Q: The target is a PTS EIIA type-4 domain-containing protein from Eubacteriales.

Target sequence: MVSILIIGHGNFATGALSATRLVAGAPENVYALDFPEGMSAEELKEAMQARLAAIETPEILVMADLAGGTPFRTAVELKMTMPEKQIRVVAGTSMPALMEAAFSSDSMDLAELTADVIQTGVEGFVDWDAQTADEEEPEFEDGL

Starting minibinder sequence: MSEEERLAEWLRRAKEQLRRAKARAARIEGGLEEFLAKLKRALKAARDVFLKAIRSPFGSPEFLHQVRDIADELKALIREIKRRLA

Modelled complex:
Amino acid sequence: MVSILIIGHGNFATGALSATRLVAGAPENVYALDFPEGMSAEELKEAMQARLAAIETPEILVMADLAGGTPFRTAVELKMTMPEKQIRVVAGTSMPALMEAAFSSDSMDLAELTADVIQTGVEGFVDWDAQTADEEEPEFEDGL
Amino acid sequence: MSEEERLAEWLRRAKEQLRRAKARAARIEGGLEEFLAKLKRALKAARDVFLKAIRSPFGSPEFLHQVRDIADELKALIREIKRRLA
């Protein structure tokens, strides 16, 4: 099982989690930590370190809003100082990426989940004018 | 059949097959490894439909929640069967 920690500027993390819960639901192993205006980088680091330490699963995927920012940098710093955890840090989090992370976090290992989440995020953009032919849905097998 | 009609039909059929799978899990005595494999493939199919629906105008919040609920029940069955095989 991989735990998900959403991080970002302002209300990005709590907002993204709120939207995900509303649209598709989320398991209990999905967490959010905001970096609001007025919080120092030191305060963020202390809060993030405490959150990462409190997460019981050894595998953690940290999903940041942007690669250029204090939340992402802080997560990378903490990853390097917490060898007892397996932490991967990604940025560019979108609703499709987060929804897949929430769906698949208990059925994939950290490396597999990270790769799939990134691919889903990239593929999650929809341009109405560039739509292609639709494919049929996979079925459950008979005799299940 | 339109995408909207296909998604609605998929959901109806998936719910029926989940009901049957729950009944089978309650009574099954042999073939647990084969049953586990079928459950895992069903979970993969549900994941693929979920991810497709995320990109569809017909993947409403109601639809997405129901697919996730089906997937959660499949995960619970998978855990139960794995425990019995341990």
């Amino acid at each position: 099982m991989v735990s998900i920690l959403i991080i970002g500027h302002g209300n990005f993390a709590t907002g993204a989690l709120s939207a995900t819960r509303l649209v598709a639901g989320a398991p209990e192993n999905v967490y959010a930590l905001d970096f609001p205006e007025g919080m120092s980088a030191e305060e963020l680091k202390e809060a993030m370190q405490a959150r990462l330490a409190a997460i019981e699963t050894p595998e953690i995927l940290v999903m940041a809003d942007l690669a250029g920012g204090t939340p992402f940098r802080t997560a990378v710093e903490l990853k390097m100082t917490m060898p007892e955890k397996q932490i991967r840090v990604v940025a560019g989090t979108s609703m499709p990426a987060l929804m897949e992370a929430a769906f698949s976090s208990d059925s994939m290992d950290l490396a597999e989940l990270t790769a799939d989440v990134i691919q889903t995020g990239v593929e999650g953009f929809v341009d109405w004018d560039a739509q292609t032919a639709d494919e049929e849905e996979p079925e459950f097998e008979d005799g299940l | 059949m339109s995408e909207e009609e296909r998604l609605a039909e998929w959901l109806r059929r998936a719910k029926e097959q989940l009901r049957r799978a729950k009944a089978r899990a309650a009574r099954i005595e042999g073939g647990l490894e084969e049953f586990l494999a079928k459950l895992k493939r069903a979970l993969k199919a549900a994941r693929d439909v979920f991810l497709k629906a995320i990109r569809s105008p017909f993947g409403s919040p109601e639809f997405l929640h129901q697919v996730r609920d089906i997937a959660d029940e499949l995960k619970a069955l998978i855990r139960e069967i794995k425990r019995r095989l341990a």

A: The structures and binding effects here are all model predictions, so experiments might show something different.

Q: With the starting binder as the template, in which direction do Trp10 to Tyr and Arg68 to Thr push binding?

A: Nowhere; predicted binding stays about level, and the template stands. In helix 1, Tyr10 keeps tryptophan's contacts with target Glu137 and Phe140, and rests against Pro138 instead of hydrogen bonding to its backbone. In helix 3, Thr68 trades contact with target Gly25 and Ala26 for a hydrogen bond to the Ala24 backbone. The exchanges may roughly cancel.

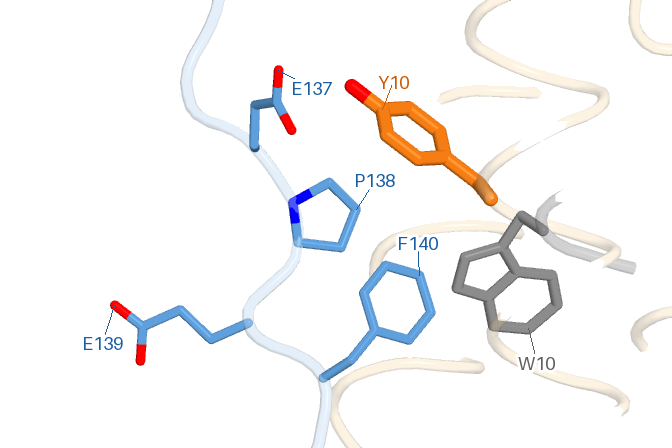
Trp10 to Tyr, with the old side chain gray, the new one orange, and target Glu137 through Phe140 blue. These views use one predicted model apiece and draw its polar contacts as dashes; some don't hold up in repeat predictions, and the text doesn't count them.

Q: True or false: Lys52 to Arg with Arg55 to Tyr would favor binding.

A: False; predicted binding is far weaker. In the template's helix 2, Lys52 forms salt bridges with target Asp134 and Glu137, while Arg55 lies against target Gly124 and Val126. The variant cannot be placed reliably on the target, so there are no new contacts to explain the drop.

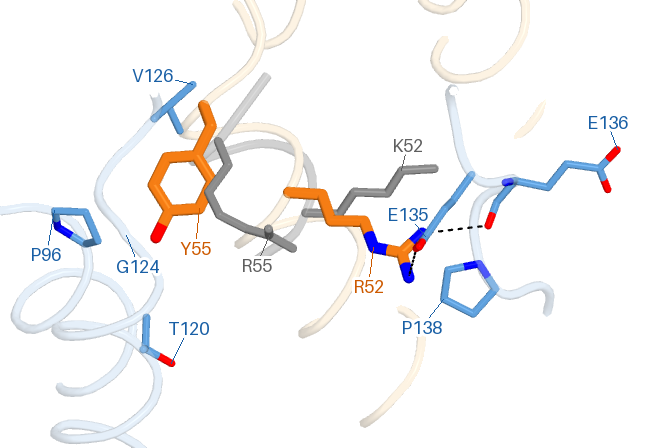
Lys52 to Arg and Arg55 to Tyr, with target Gly124, Val126, Glu135 and Glu136.

Q: How would binding shift if the binder took on Lys38 to Asp and Leu51 to Phe?

A: It is predicted to weaken. Both sit in helix 2. Leu51 touches target Glu100, and phenylalanine adds Met99, Phe103 and Thr120, so more contact is no guarantee of improvement. Position 38 only grazes the target's acidic tail either way, but a negative charge there may be unwelcome.

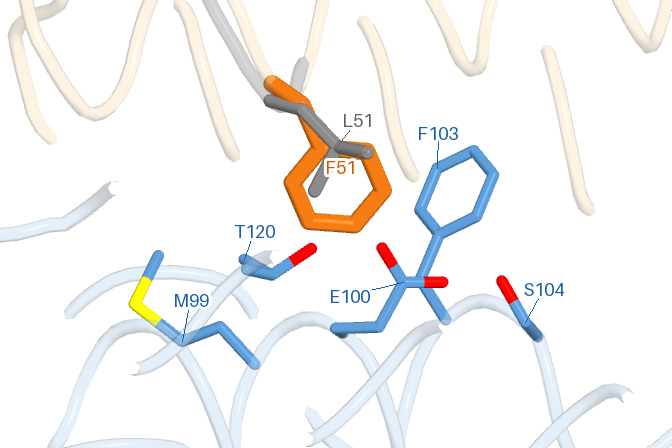
Leu51 to Phe, with target Met99, Glu100, Phe103 and Thr120.

Q: Does Leu51 to Val with Ile54 to Met help or hurt?

A: Neither, by prediction. The shorter Val51 nearly loses hold of target Glu100. Nearby in helix 2, Met54 keeps isoleucine's contacts with target Pro96 and Met99 and extends to Glu100 and Thr120, perhaps making up for what valine gives away.

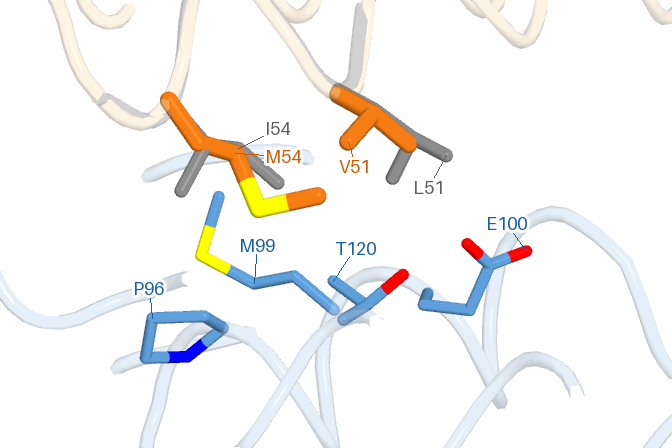
Leu51 to Val and Ile54 to Met, with target Pro96, Met99, Glu100 and Thr120.

Q: Would swapping the template for a variant with Ile54 to Met and Leu64 to Phe improve it?

A: Yes, predicted binding improves, and both mutations enter the template. Met54 again adds target Glu100 and Thr120. In helix 3, Leu64 touches only target Ala24, whereas Phe64 spans Val23, Ala24 and Met99. Fuller coverage of this hydrophobic patch is a plausible reason, though neither mutation is tested alone.

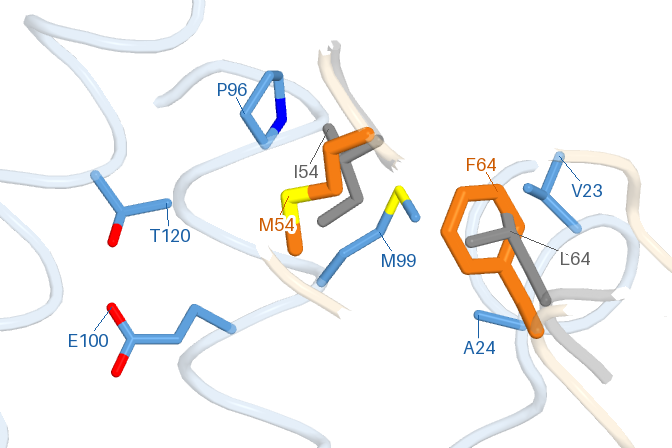
Ile54 to Met and Leu64 to Phe, with target Val23, Ala24, Met99 and Thr120.

Q: Which way do Lys38 to Glu and Phe64 to Trp push binding?

A: Downward, in the prediction. In this template, Lys38 lies against target Glu141 and Leu144 and hydrogen bonds to the Gly143 backbone. Glutamate loses that bond and brings a like charge close to Glu141. The bulkier Trp64 keeps target Val23 and Met99 but loses Ala24. Repulsion and poorer fit could both contribute.

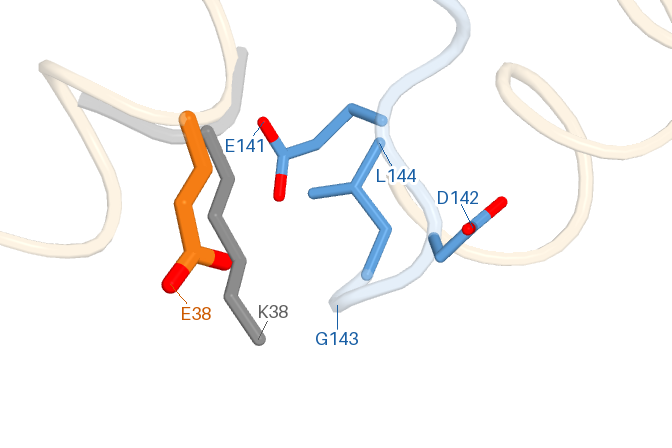
Lys38 to Glu, with target Glu141 through Leu144.

Q: True or false: Gln17 to Ala with Lys52 to Ala would favor binding.

A: False; computed binding is essentially unaffected. In helix 1, Ala17 gives up contact with target Phe140 and hydrogen bonds to the Gly143 and Leu144 backbones. Ala52 loses the salt bridge to target Glu137 and touches only Glu135. Binder Arg13 picks up a bridge to that same Glu137, which may compensate.

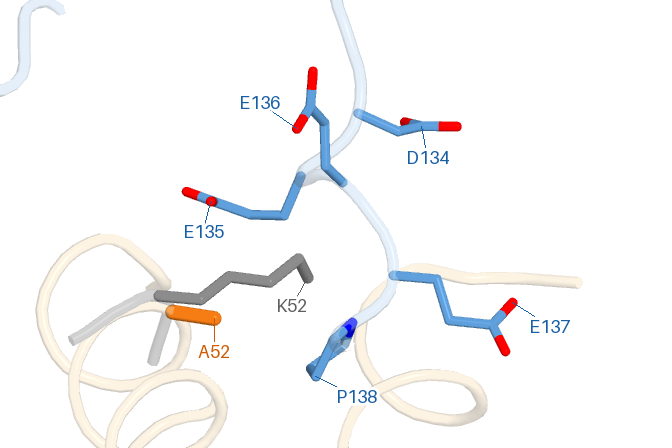
Lys52 to Ala, with target Asp134 through Pro138.

Q: How would binding shift with Leu39 to Tyr and Lys52 to Gln?

A: It is expected to weaken. In helix 2, Tyr39 settles against target Leu144, which leucine only brushes. Gln52 keeps the hydrogen bond to the backbone of target Glu135 but loses the Glu137 salt bridge. Alanine also loses that bridge in the previous round without a net cost, so the cause may lie elsewhere, perhaps in the tail contacts that binder Lys38 and Arg41 shed here.

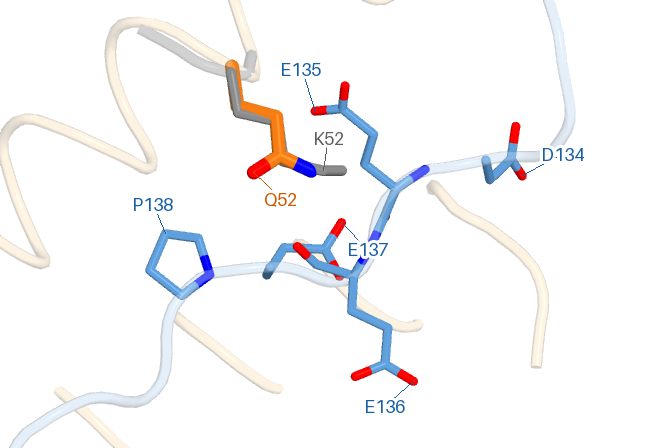
Lys52 to Gln, with target Asp134 through Pro138.

Q: Does Arg6 to Ser with Arg41 to Tyr help or hurt?

A: It hurts predicted binding. Arg6, in helix 1, forms salt bridges with target Asp134 and Glu137, while serine scarcely reaches Glu137. In helix 2, Tyr41 still touches target Glu141 but cannot replace arginine's salt bridge. Both mutations remove positive charge facing the acidic tail, a likely reason for the decline.

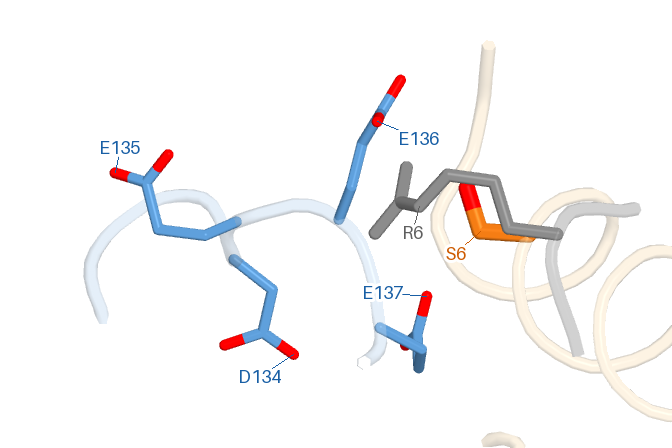
Arg6 to Ser, with target Asp134 through Glu137.

Q: Would a variant with Ala14 to Val and Leu51 to Lys improve on the template?

A: Yes, it is a large predicted improvement, and it becomes the template. Val14, in helix 1, meets target Phe140 as alanine does, but offers more hydrophobic surface. Lys51 keeps leucine's contact with target Glu100, adds Thr120 and forms a salt bridge with Asp116. Lysine seems to suit this spot because its carbon chain can lie along the surface while its tip reaches an acid. The credit belongs to the pair, since neither mutation is isolated.

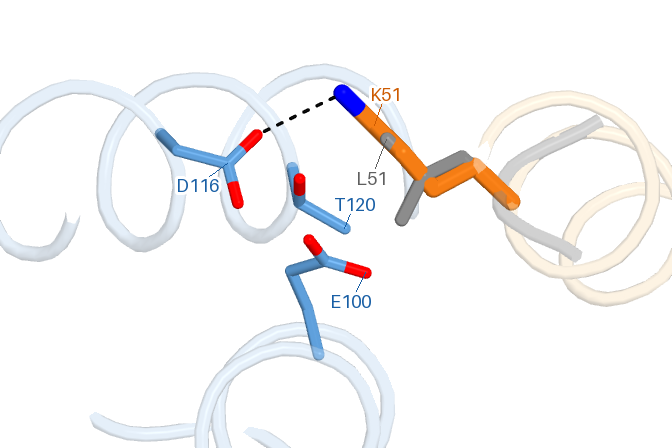
Leu51 to Lys, with target Glu100, Asp116 and Thr120.

Q: In which direction do Arg13 to Ala and Lys52 to Arg push binding?

A: Nowhere much, by prediction. In helix 1, Ala13 still touches target Phe140 but loses the salt bridge to Asp142. Arg52 exchanges lysine's contacts with target Glu136 through Pro138 for a bridge to Glu135. Its tolerance here casts suspicion on Tyr55 in the second round, although the templates differ.

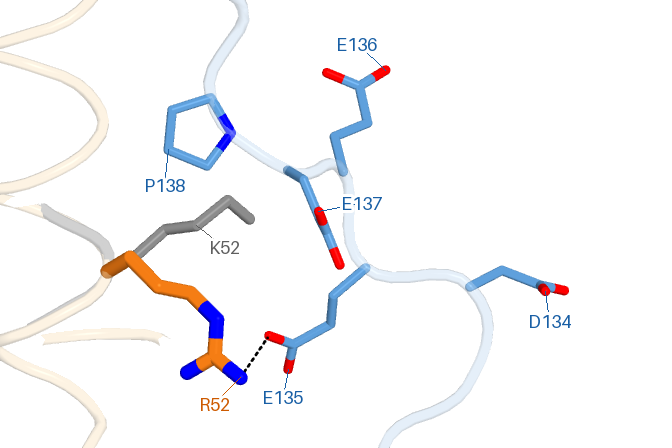
Lys52 to Arg, with target Asp134 through Pro138.

Q: True or false: Lys51 to Leu with Phe64 to Leu would favor binding.

A: False; it strongly disfavors binding in the model. Leu51 retains target Glu100 but loses Thr120 and the Asp116 salt bridge. Leu64 only skims target Val23, Ala24 and Met99, which phenylalanine covers. Binder Val14 and Met54 are still present, so they cannot sustain the gains by themselves.

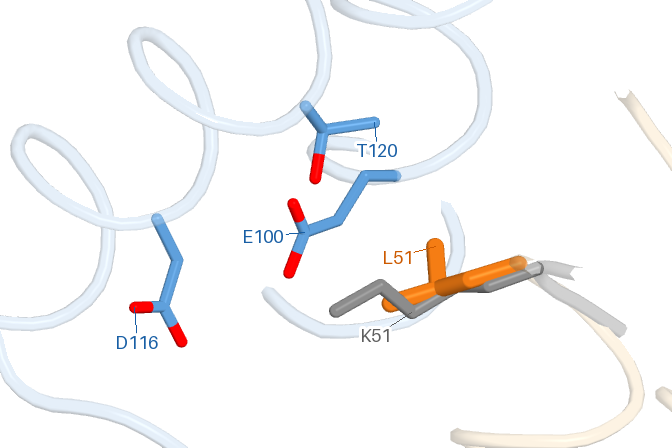
Lys51 to Leu, with target Glu100, Asp116 and Thr120.

Q: How would binding shift if the binder took on Phe50 to His and Lys52 to Gln?

A: It is not expected to shift much. In helix 2, His50 keeps phenylalanine's contacts with target Met99 and Phe103 while losing Ala24, so a smaller flat ring may suffice. Gln52 preserves the hydrogen bond to the backbone of target Glu136 but no longer rests on Glu137 and Pro138.

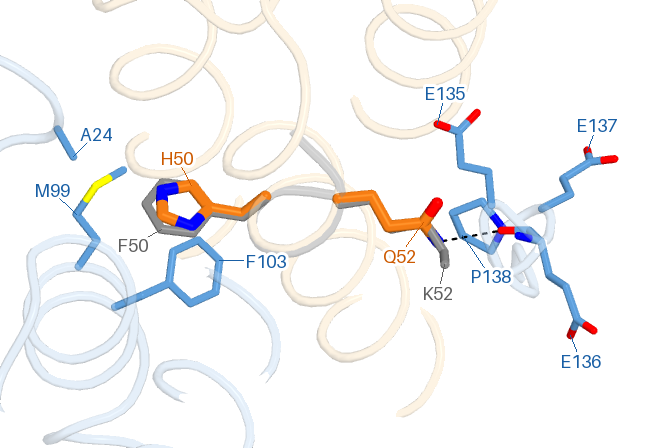
Phe50 to His and Lys52 to Gln, with target Ala24, Met99, Phe103 and Glu135 through Pro138.

Q: Does Arg13 to Gln with Arg20 to Tyr help or hurt?

A: Neither, as modelled. Gln13 stays against target Phe140 without arginine's salt bridge to Asp142. Further along helix 1, Tyr20 loses a hydrogen bond to the backbone of target Asp142 and most of the contact with Leu144. These links near the tail's end appear dispensable, perhaps because water competes for them.

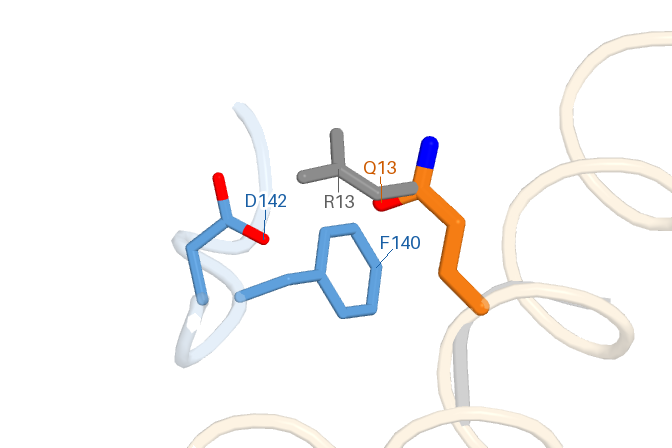
Arg13 to Gln, with target Phe140 and Asp142.

Q: Would adopting Val14 to Ile and Ala71 to Thr improve the template?

A: No, it is a predicted setback. Position 14 still meets target Phe140, and position 71, in helix 3, still meets target Phe103, while binder Arg47 loses contact with target Glu100. The larger side chains might crowd those rings, but the contacts do not clearly explain the result.

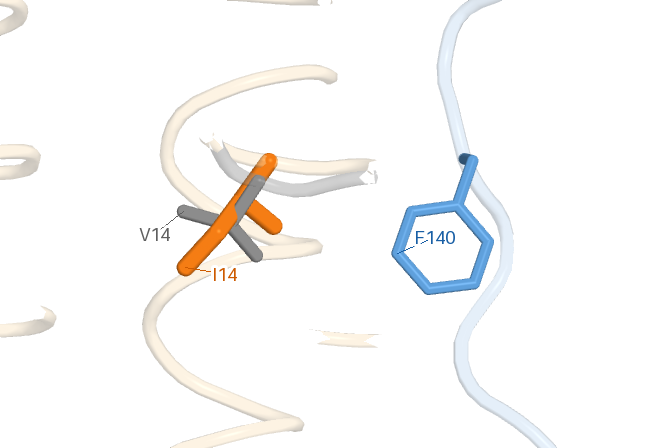
Val14 to Ile, with target Phe140.

Q: Which way do Ala42 to Val and Val49 to Ile push binding?

A: Neither way; the prediction stays about level. Both lie in helix 2. Val42 reaches target Glu141, which alanine hardly touches, and Ile49 keeps valine's contacts with target Pro138 and Phe140. Binder Gln17 and Arg20 lose some of their hold on the tail, possibly offsetting any gain.

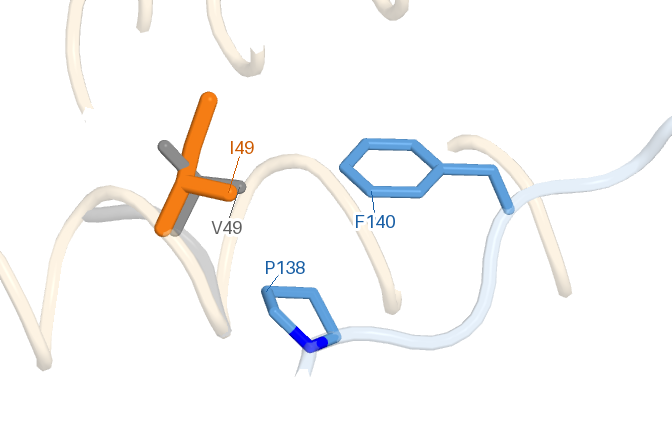
Val49 to Ile, with target Pro138 and Phe140.

Q: True or false: Arg47 to Thr with Phe50 to Ile would favor binding.

A: False; predicted binding falls sharply. In helix 2, the long Arg47 lies across target Glu100, Phe103 and Met108, whereas threonine merely grazes Ser104. Ile50 keeps target Phe103 but loses Ala24 and Met99. Binder Trp10 and Arg13 also come away from target Phe140. Thinner packing on the target's helices probably matters, though the mutations' shares cannot be separated.

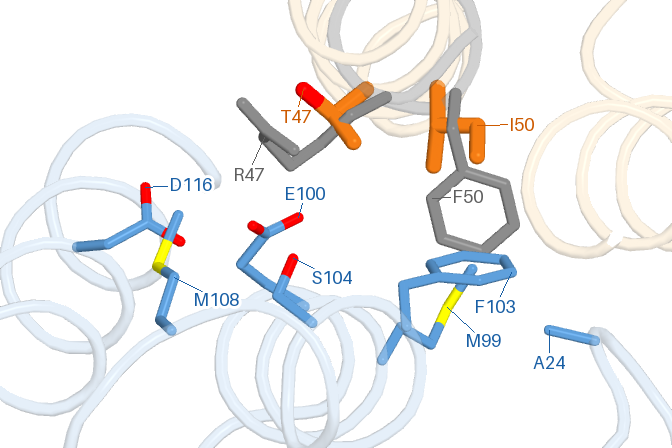
Arg47 to Thr and Phe50 to Ile, with target Ala24, Met99, Glu100, Phe103 and Met108.

Q: Which design comes out best overall?

A: The template from the tenth round, carrying Ala14 to Val, Leu51 to Lys, Ile54 to Met and Leu64 to Phe. It is predicted to bind far better than the start, and its interface is modelled with confidence.

Final sequence: MSEEERLAEWLRRVKEQLRRAKARAARIEGGLEEFLAKLKRALKAARDVFKKAMRSPFGSPEFFHQVRDIADELKALIREIKRRLA

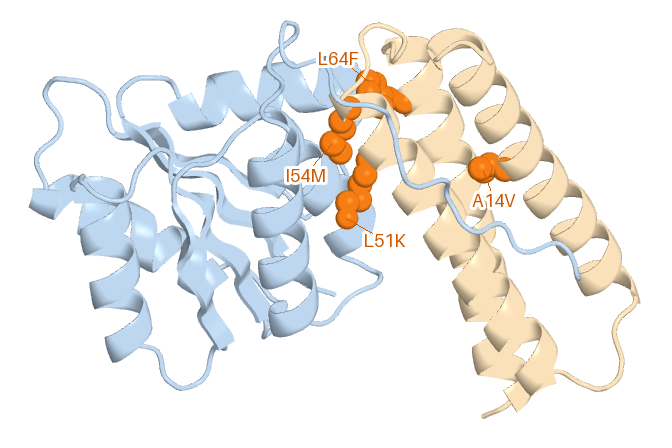
The whole final complex, with the target pale blue, the binder pale orange, and side chains that differ from the start as orange spheres.

Q: What does this target want from a binder?

A: Against the target's helices, the predictions favor long or aromatic side chains. Binder Lys51 reaches target Asp116, Phe64 covers target Val23, Ala24 and Met99, and Met54 spans target Pro96, Met99, Glu100 and Thr120. They also favor keeping binder Arg47 and a flat ring at position 50 against target Phe103.

Along the target's acidic tail, they favor hydrophobic cover for Phe140, from an aromatic at binder position 10, valine at 14, and valine or isoleucine at 49. Positive charge at binder positions 6, 38 and 41 looks worth keeping, while 13, 17, 20 and 52 appear more forgiving.

Because the mutations come in pairs, advice on any one position is an inference. With that limit, the predictions favor a binder that avoids acids at 38, tyrosine at 39 or 55, extra bulk at 14 and 71 together, leucine or tryptophan at 64, and short, branched side chains at 47 and 50.